# Designing a nanobody against a cupin domain-containing protein

The target is a cupin domain-containing protein from Betaproteobacteria: MKPLIAAAAMALSVLEPAGAAEPDLQITRAGTRAVNVAPAQTFTGNVTVEMLYTPVGTERASAGTVRFSPGARTAWHSHPLGQTLIVTAGIGRIQRWGGPVEEIRVGDVVHIPPNTKHWHGAAPDSAMTHIAITEALNGTTAEWMERVTDAQYGATPARSSLRPSPDASRSPPPNEMTAC

The starting nanobody, numbered sequentially along its chain: QVQLQESGGGTVQPGGSLKLSCSAAPESTFSIYILGWFRQAPGQEREFVAGIFTGGSIGYYADSVKGRFTISRDNAMNAVYLQMNSVKAEDTAVYYCAAATGPYSVRKREYYDYWGQGTQVTVSS

Predicted complex (target, then binder):
């Protein structure tokens, strides 16, 4: 009998590799996940990242909660398979290269297309929290580029010029947390 | 700080096998999301060999080692391994273990935050 040959069919020696037969649910409880300070090389201002899940087995998706202090933001970057952001608290800003700065708010969902150079972060006077969902392409989820300058960050958001309501309380900081 | 320690280097004949190990001291202040192996031959840039996401089972490889090298992890031992089979003269290099705190790419050297001191692998007849 040649069980190792069957494993070689799996790639060198692991037959059980398809090891895709993990039937149990995996629950990571709120408050138990690590929170990392985001690196200053790729973020401006105070930012933390809490990974919600990373790929298991043959999966390629990951998700994290990212919390930006007021004025904080990413560097310019792209994702080879795109990224989805879900804003869960506060008021944010986002901009693709060559486009306007856009304001984003609780409940907004942003789809960033593959290989699209962009940045995102918090508004100047509000923190912002979002979930990011990203997929790996051949081991890569992101390509980081240059820092976002204060001039780029501070451009007038197009969303604020399109806000329709008598919004004197553009979700004042205290009230922005109601969705959380 | 994450401290990485390689072991298992040495001399091996062409066509032979060698297994490198890398252990990480348990530092609890943040999470490691990527573990990788790089190598540097004299006069060359440090180049990617293999990498893995810490929760995943898919190893990623440089084209020059695909089918010959295998990266794997041991969660209980907090360790990562590089099994080198069918080694060639061009595999002669110092091999470095590396770790990343961002989940951005297993392949890019600049995304790795912590590096071991390296272990020499020499392929000679």

All structures and outcomes here are computed predictions, untested by experiment.

## Round 1: Y111F

How would you describe the impact of Y111F, in the binder's CDR3, on binding?

Result: Strongly negative, by prediction. Binder Y111 rests against target W144 and hydrogen-bonds to its backbone. Phenylalanine keeps the ring contact but lacks a hydroxyl, and the bond disappears. That bond appears to be an important anchor. The starting design remains the running best.

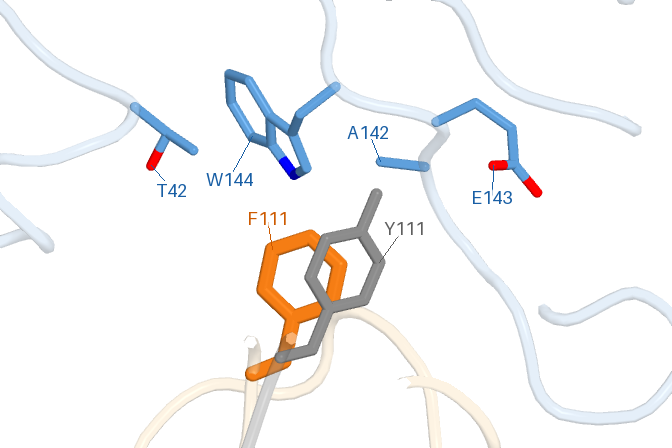
Y111F near target E143 and W144, with the old side chain gray, the new one orange and target residues blue. Dashes in these pictures mark polar contacts in a single prediction; the discussion ignores those that don't recur across predictions.

## Round 2: F30N

Claim: the F30N variant and the running best bind the target about equally. True or false?

Result: True; predicted binding is about equal. Binder F30, in CDR1, only grazes target N36, as does asparagine. With so little contact, trading an aromatic ring for a small polar group seems to matter little. F30 stays.

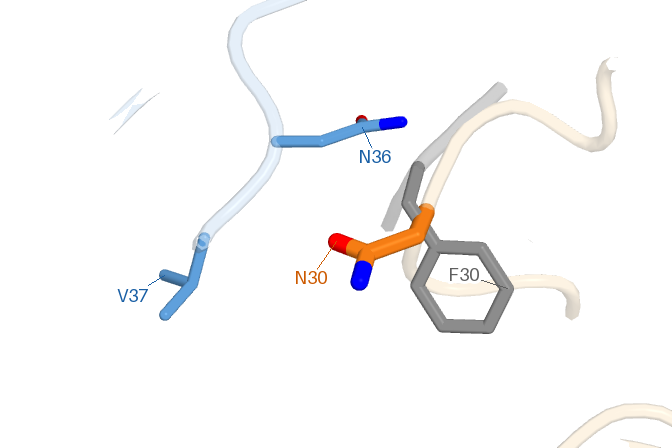
F30N beside target N36 and V37.

## Round 3: S57Y

Would you expect S57Y, in CDR2, to help this binder engage the target?

Result: No, it is predicted to hinder engagement. Binder S57 hydrogen-bonds to the backbone of target G57 through both its own backbone and its side chain. Tyrosine still touches G57, and binder I58 now does too, but those bonds are lost. The bulky ring probably disturbs a close fit that suits serine, so S57 is retained.

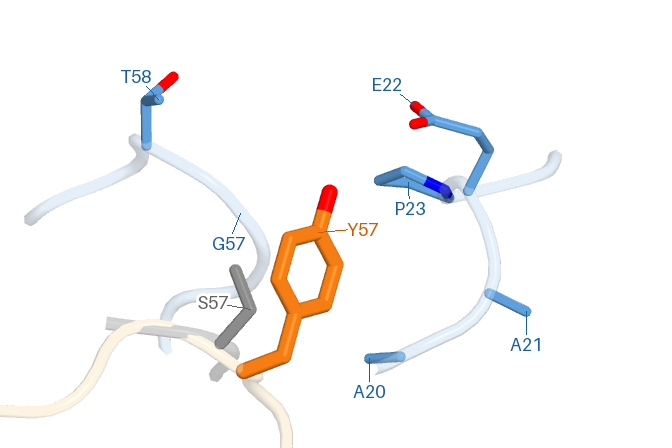
S57Y with target G57, T58 and the stretch from A20 to P23.

## Round 4: F53L/Y104I

Does F53L/Y104I reduce the binder's affinity for the target?

Result: Yes, predicted affinity falls sharply. In the running best, F53 of CDR2 lies against target A136 and G139. Y104 of CDR3 contacts target A142 and W144, while its backbone hydrogen-bonds with T141 and A142.

The variant cannot be placed reliably on the target, so its contacts are unknown. Replacing flat rings with branched aliphatic side chains may remove needed surface, but neither change can be blamed individually. Both are dropped.

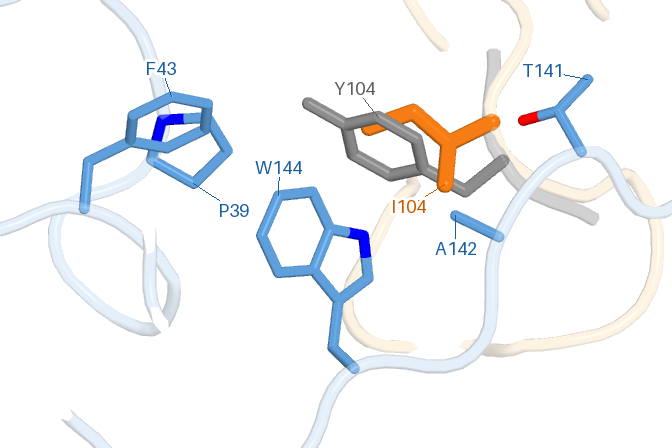
Y104I among target P39, F43, T141, A142 and W144.

## Round 5: S31A

Does the binder bind the target better with S31A, in CDR1?

Result: Yes, it is predicted to bind better. Binder residue 31 hydrogen-bonds to target N36 through its backbone, which alanine does just as serine did. The serine hydroxyl appears dispensable, though the contacts do not explain the gain. The S31A variant becomes the running best.

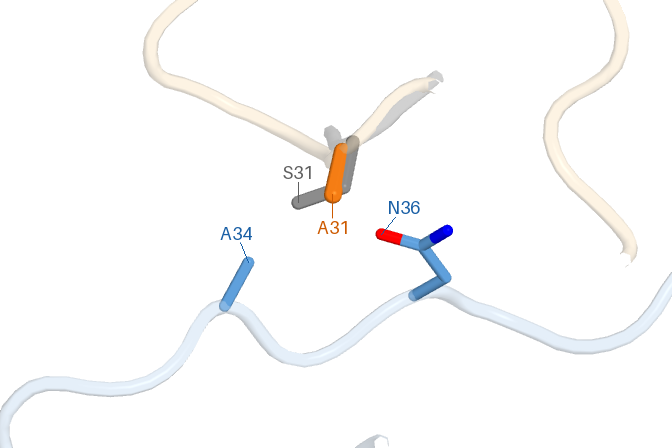
S31A near target A34 and N36.

## Round 6: F30L

Suppose F30L is introduced into CDR1. What happens to binding?

Result: Predicted binding stays put. With A31 in place, binder F30 sits against target N36. Leucine makes only glancing contact there, and the binder shifts its position. As with asparagine, losing the ring seems to cost little. The running best is unchanged.

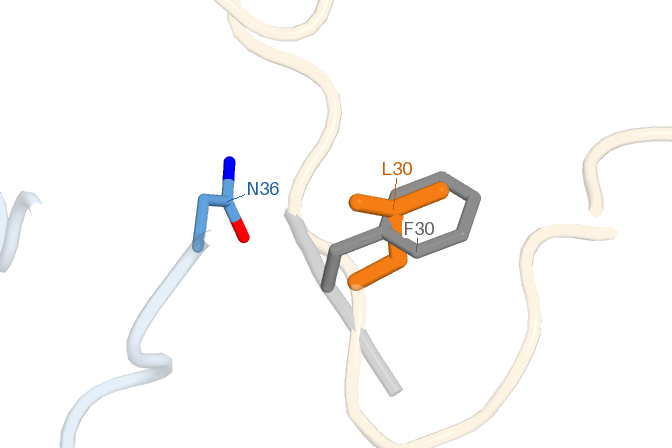
F30L next to target N36.

## Round 7: Y33M

How would you describe the impact of Y33M, in CDR1, on binding?

Result: Negative, according to the prediction. Binder Y33 spans target M51 and T54, whereas methionine keeps only the M51 contact. A broad, rigid ring probably covers this patch better than a slender, flexible chain. Y33 stays.

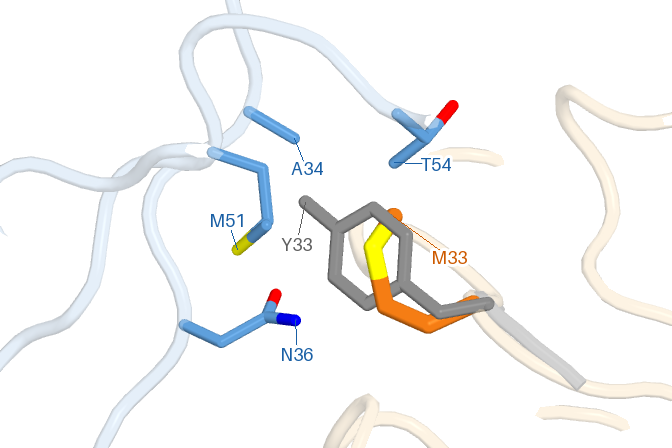
Y33M near target A34, N36, M51 and T54.

## Round 8: Y60H

Claim: the Y60H variant and the running best bind the target about equally. True or false?

Result: False; the variant is predicted to bind worse. Binder Y60, in CDR2, leans on target loop residues N138 and G139. Histidine touches the same residues, so the contacts alone do not account for the loss. Its smaller, more polar ring may cover the loop less well. Y60 is kept.

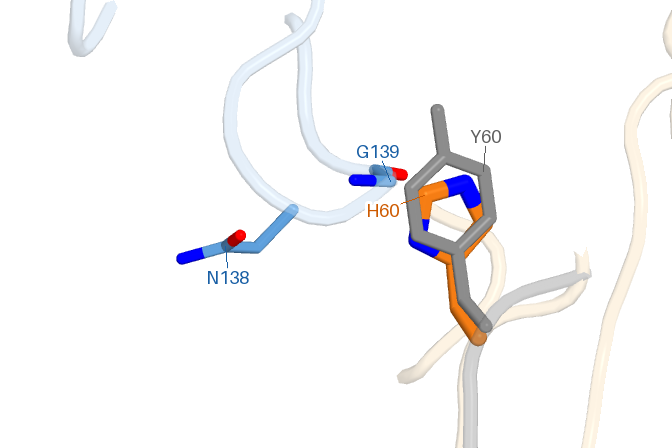
Y60H beside target N138 and G139.

## Round 9: Y111F

Would you expect Y111F to help engagement now that the binder carries A31?

Result: No, it is predicted to hinder engagement severely. The ring still meets target W144, but the hydrogen bond to that residue's backbone is gone. Binder Y104 also loses its side-chain contact with target A142, while binder F53 gains one with target P55. The same outcome in a second background strengthens the case for the hydroxyl, and Y111 stays.

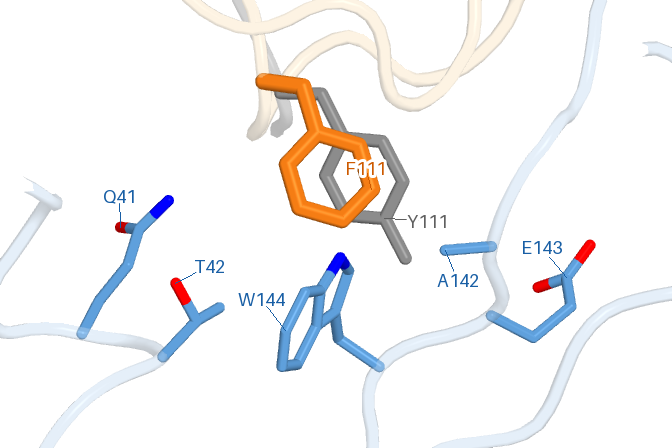
Y111F with target T42, A142, E143 and W144.

## Round 10: S57K/Y111F

Does S57K/Y111F reduce the binder's affinity for the target?

Result: Yes, computed affinity drops steeply. In CDR2, lysine preserves the backbone pairing and contact with target G57 but loses serine's side-chain hydrogen bond. In CDR3, F111 again touches target W144 without bonding to it. Binder F53 picks up target P55.

Y111F alone already brings a large predicted loss, so lysine's own effect is unclear, beyond failing to rescue it. Neither change is kept.

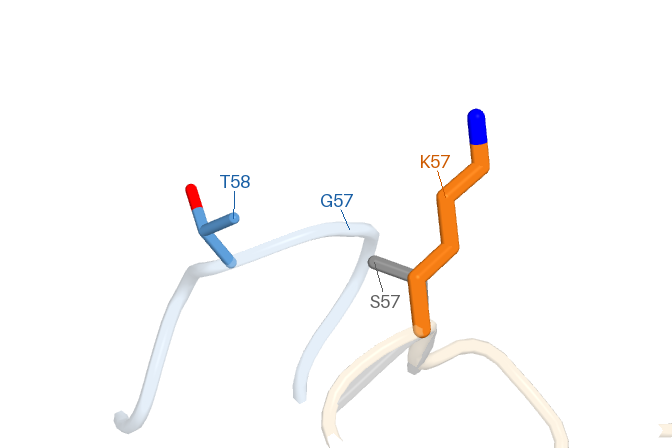
S57K next to target G57 and T58.

## Round 11: G55R/Y104W

Does the binder bind the target better with G55R/Y104W?

Result: Yes, modelled binding improves. In CDR2, arginine keeps the backbone hydrogen bond that glycine makes with target G57. Its long side chain adds contact with target V56 and a hydrogen bond to target Q26. Nearby, binder F53 gains contact with target P55.

In CDR3, tryptophan reproduces tyrosine's backbone bonds to target T141 and A142 and its contacts with A142 and W144. Arginine's added reach or tryptophan's larger ring could each help, and this round cannot separate them. Both enter the running best.

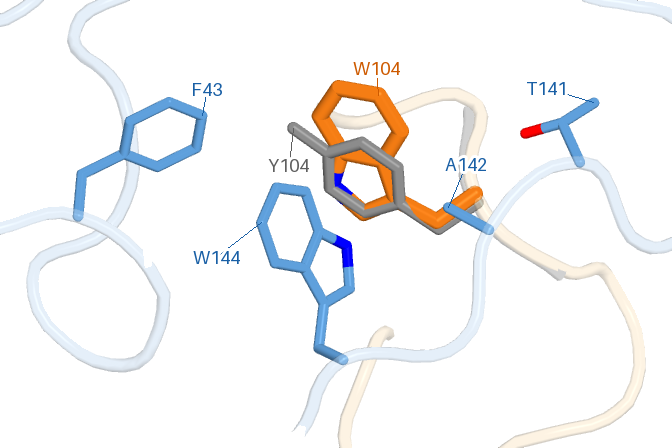
Y104W among target F43, T141, A142 and W144.

## Round 12: W104F

Suppose W104F is now introduced into CDR3. What happens to binding?

Result: Binding is expected to hold about steady. Phenylalanine keeps tryptophan's backbone bonds and its contacts with target A142 and W144, while binder F30 settles against target N36. This site seems to accept different aromatic rings. That hints that R55 contributes to the previous gain, although G55R is never tested alone. W104 stays.

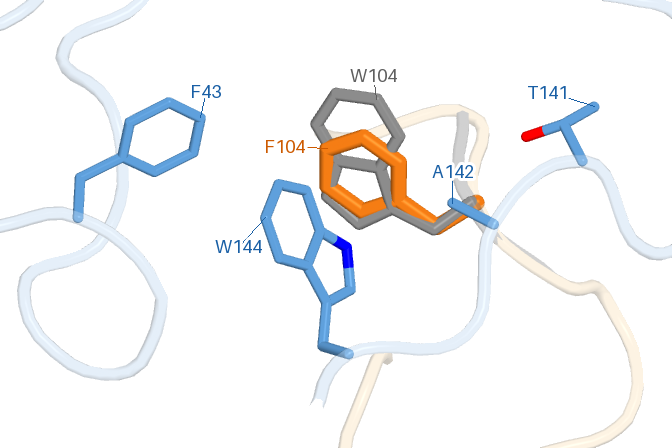
W104F near target F43, T141, A142 and W144.

## Round 13: I58E

How would you describe the impact of I58E, in CDR2, on binding?

Result: Negligible, by prediction. Binder I58 touches target T58. Glutamate gives up that contact and forms a salt bridge with target R60, while binder F30 gains contact with target N36. The new charge pair may only repay the lost packing and the cost of drawing charged groups away from water. I58 remains.

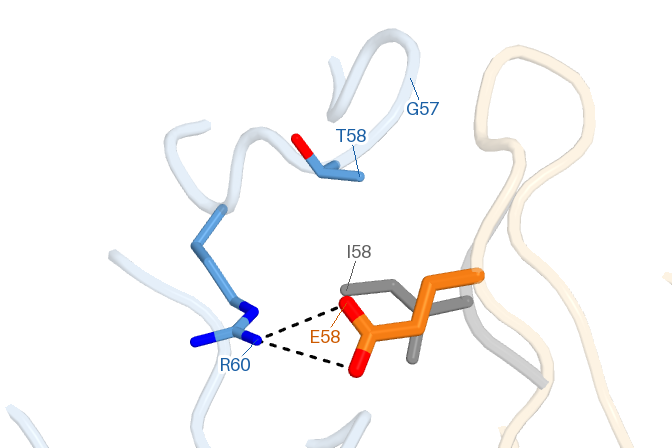
I58E with target G57, T58 and R60.

## Round 14: F30Y

Claim: the F30Y variant and the running best bind the target about equally. True or false?

Result: True, about equally in the prediction. Here binder F30 just brushes target A34 and N36. Tyrosine makes fuller contact, with N36 and V37, and the binder's position shifts. Since asparagine, leucine and tyrosine all leave the outcome similar, this CDR1 side chain probably contributes little. F30 is retained.

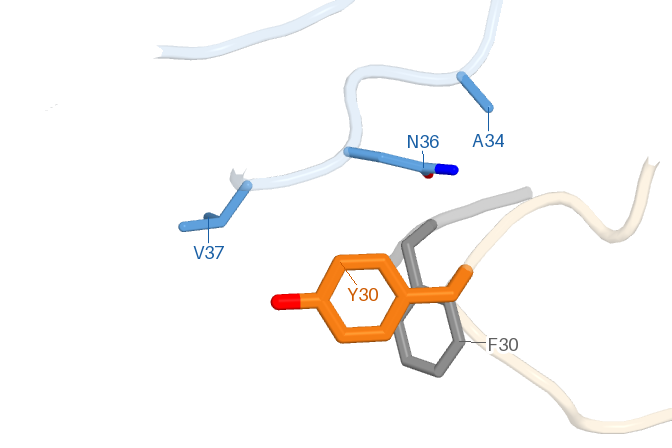
F30Y beside target A34, N36 and V37.

## Round 15: G102M

Would you expect G102M, in CDR3, to help this binder engage the target?

Result: Yes, it is predicted to help. Binder G102 has no lasting contact with the target, whereas methionine reaches P39 in a target loop and V49 in a strand. The binder shifts, and its W104 gains contacts with target T42 and F43. A flexible, nonpolar side chain plausibly fills unused hydrophobic surface and seats the neighboring ring more fully. M102 joins the running best.

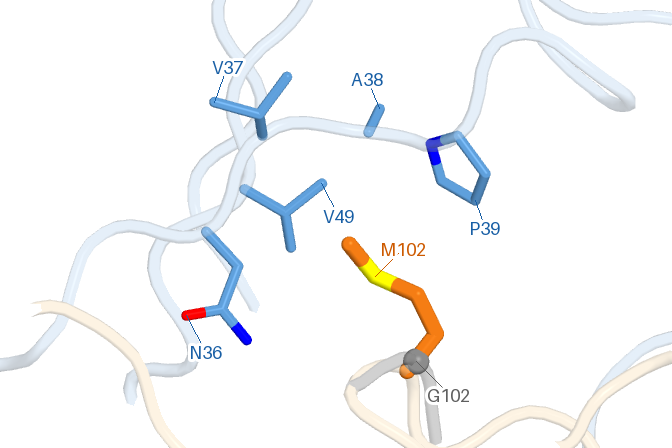
G102M near target V37, A38, P39 and V49.

## The overall best design

The best design carries S31A/G55R/G102M/Y104W. It is predicted to bind far better than the starting nanobody, and its interface is modelled with confidence.

Its sequence is: QVQLQESGGGTVQPGGSLKLSCSAAPESTFAIYILGWFRQAPGQEREFVAGIFTRGSIGYYADSVKGRFTISRDNAMNAVYLQMNSVKAEDTAVYYCAAATMPWSVRKREYYDYWGQGTQVTVSS

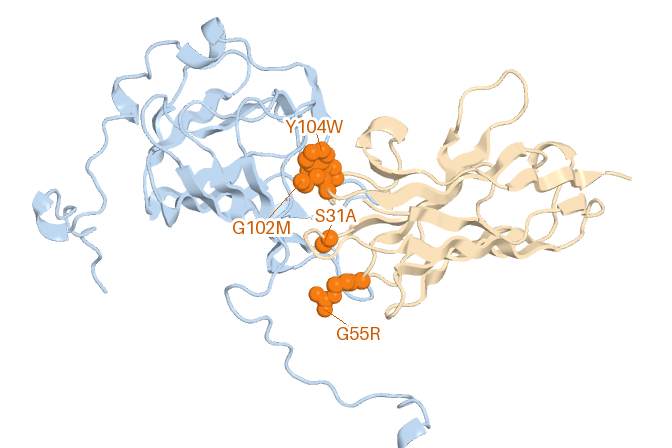
The whole final complex, with the target pale blue, the binder pale orange and side chains that differ from the start as orange spheres.

## What this target wants from a binder

The predictions favor a CDR3 that follows target residues N138 to W144. Binder P103, W104 and V106 make backbone hydrogen bonds along this stretch, S105 bonds to target T140, R107 bonds to target N138, and K108 forms a salt bridge with target E143. Apart from position 104, these binder positions go untested. The clearest preference is for tyrosine at binder 111, whose hydroxyl reaches the backbone of target W144.

Beside this stretch, the predictions favor nonpolar bulk: methionine at binder 102 against target P39 and V49, and an aromatic ring at binder 104.

In CDR2, they favor a small serine at 57 to bond with target G57, and tyrosine at 60 over target N138 and G139. Binder F53 and R55 belong to the best design, though neither is tested alone. In CDR1, they favor alanine over serine at 31, and tyrosine at 33 across target M51 and T54. Binder positions 30 and 58 tolerate the substitutions tried, without benefit.

Above all, the predictions argue against removing the Y111 hydroxyl or replacing the rings at binder 53 and 104 together with aliphatic side chains. They also disfavor a bulky ring at 57, methionine at 33 and histidine at 60.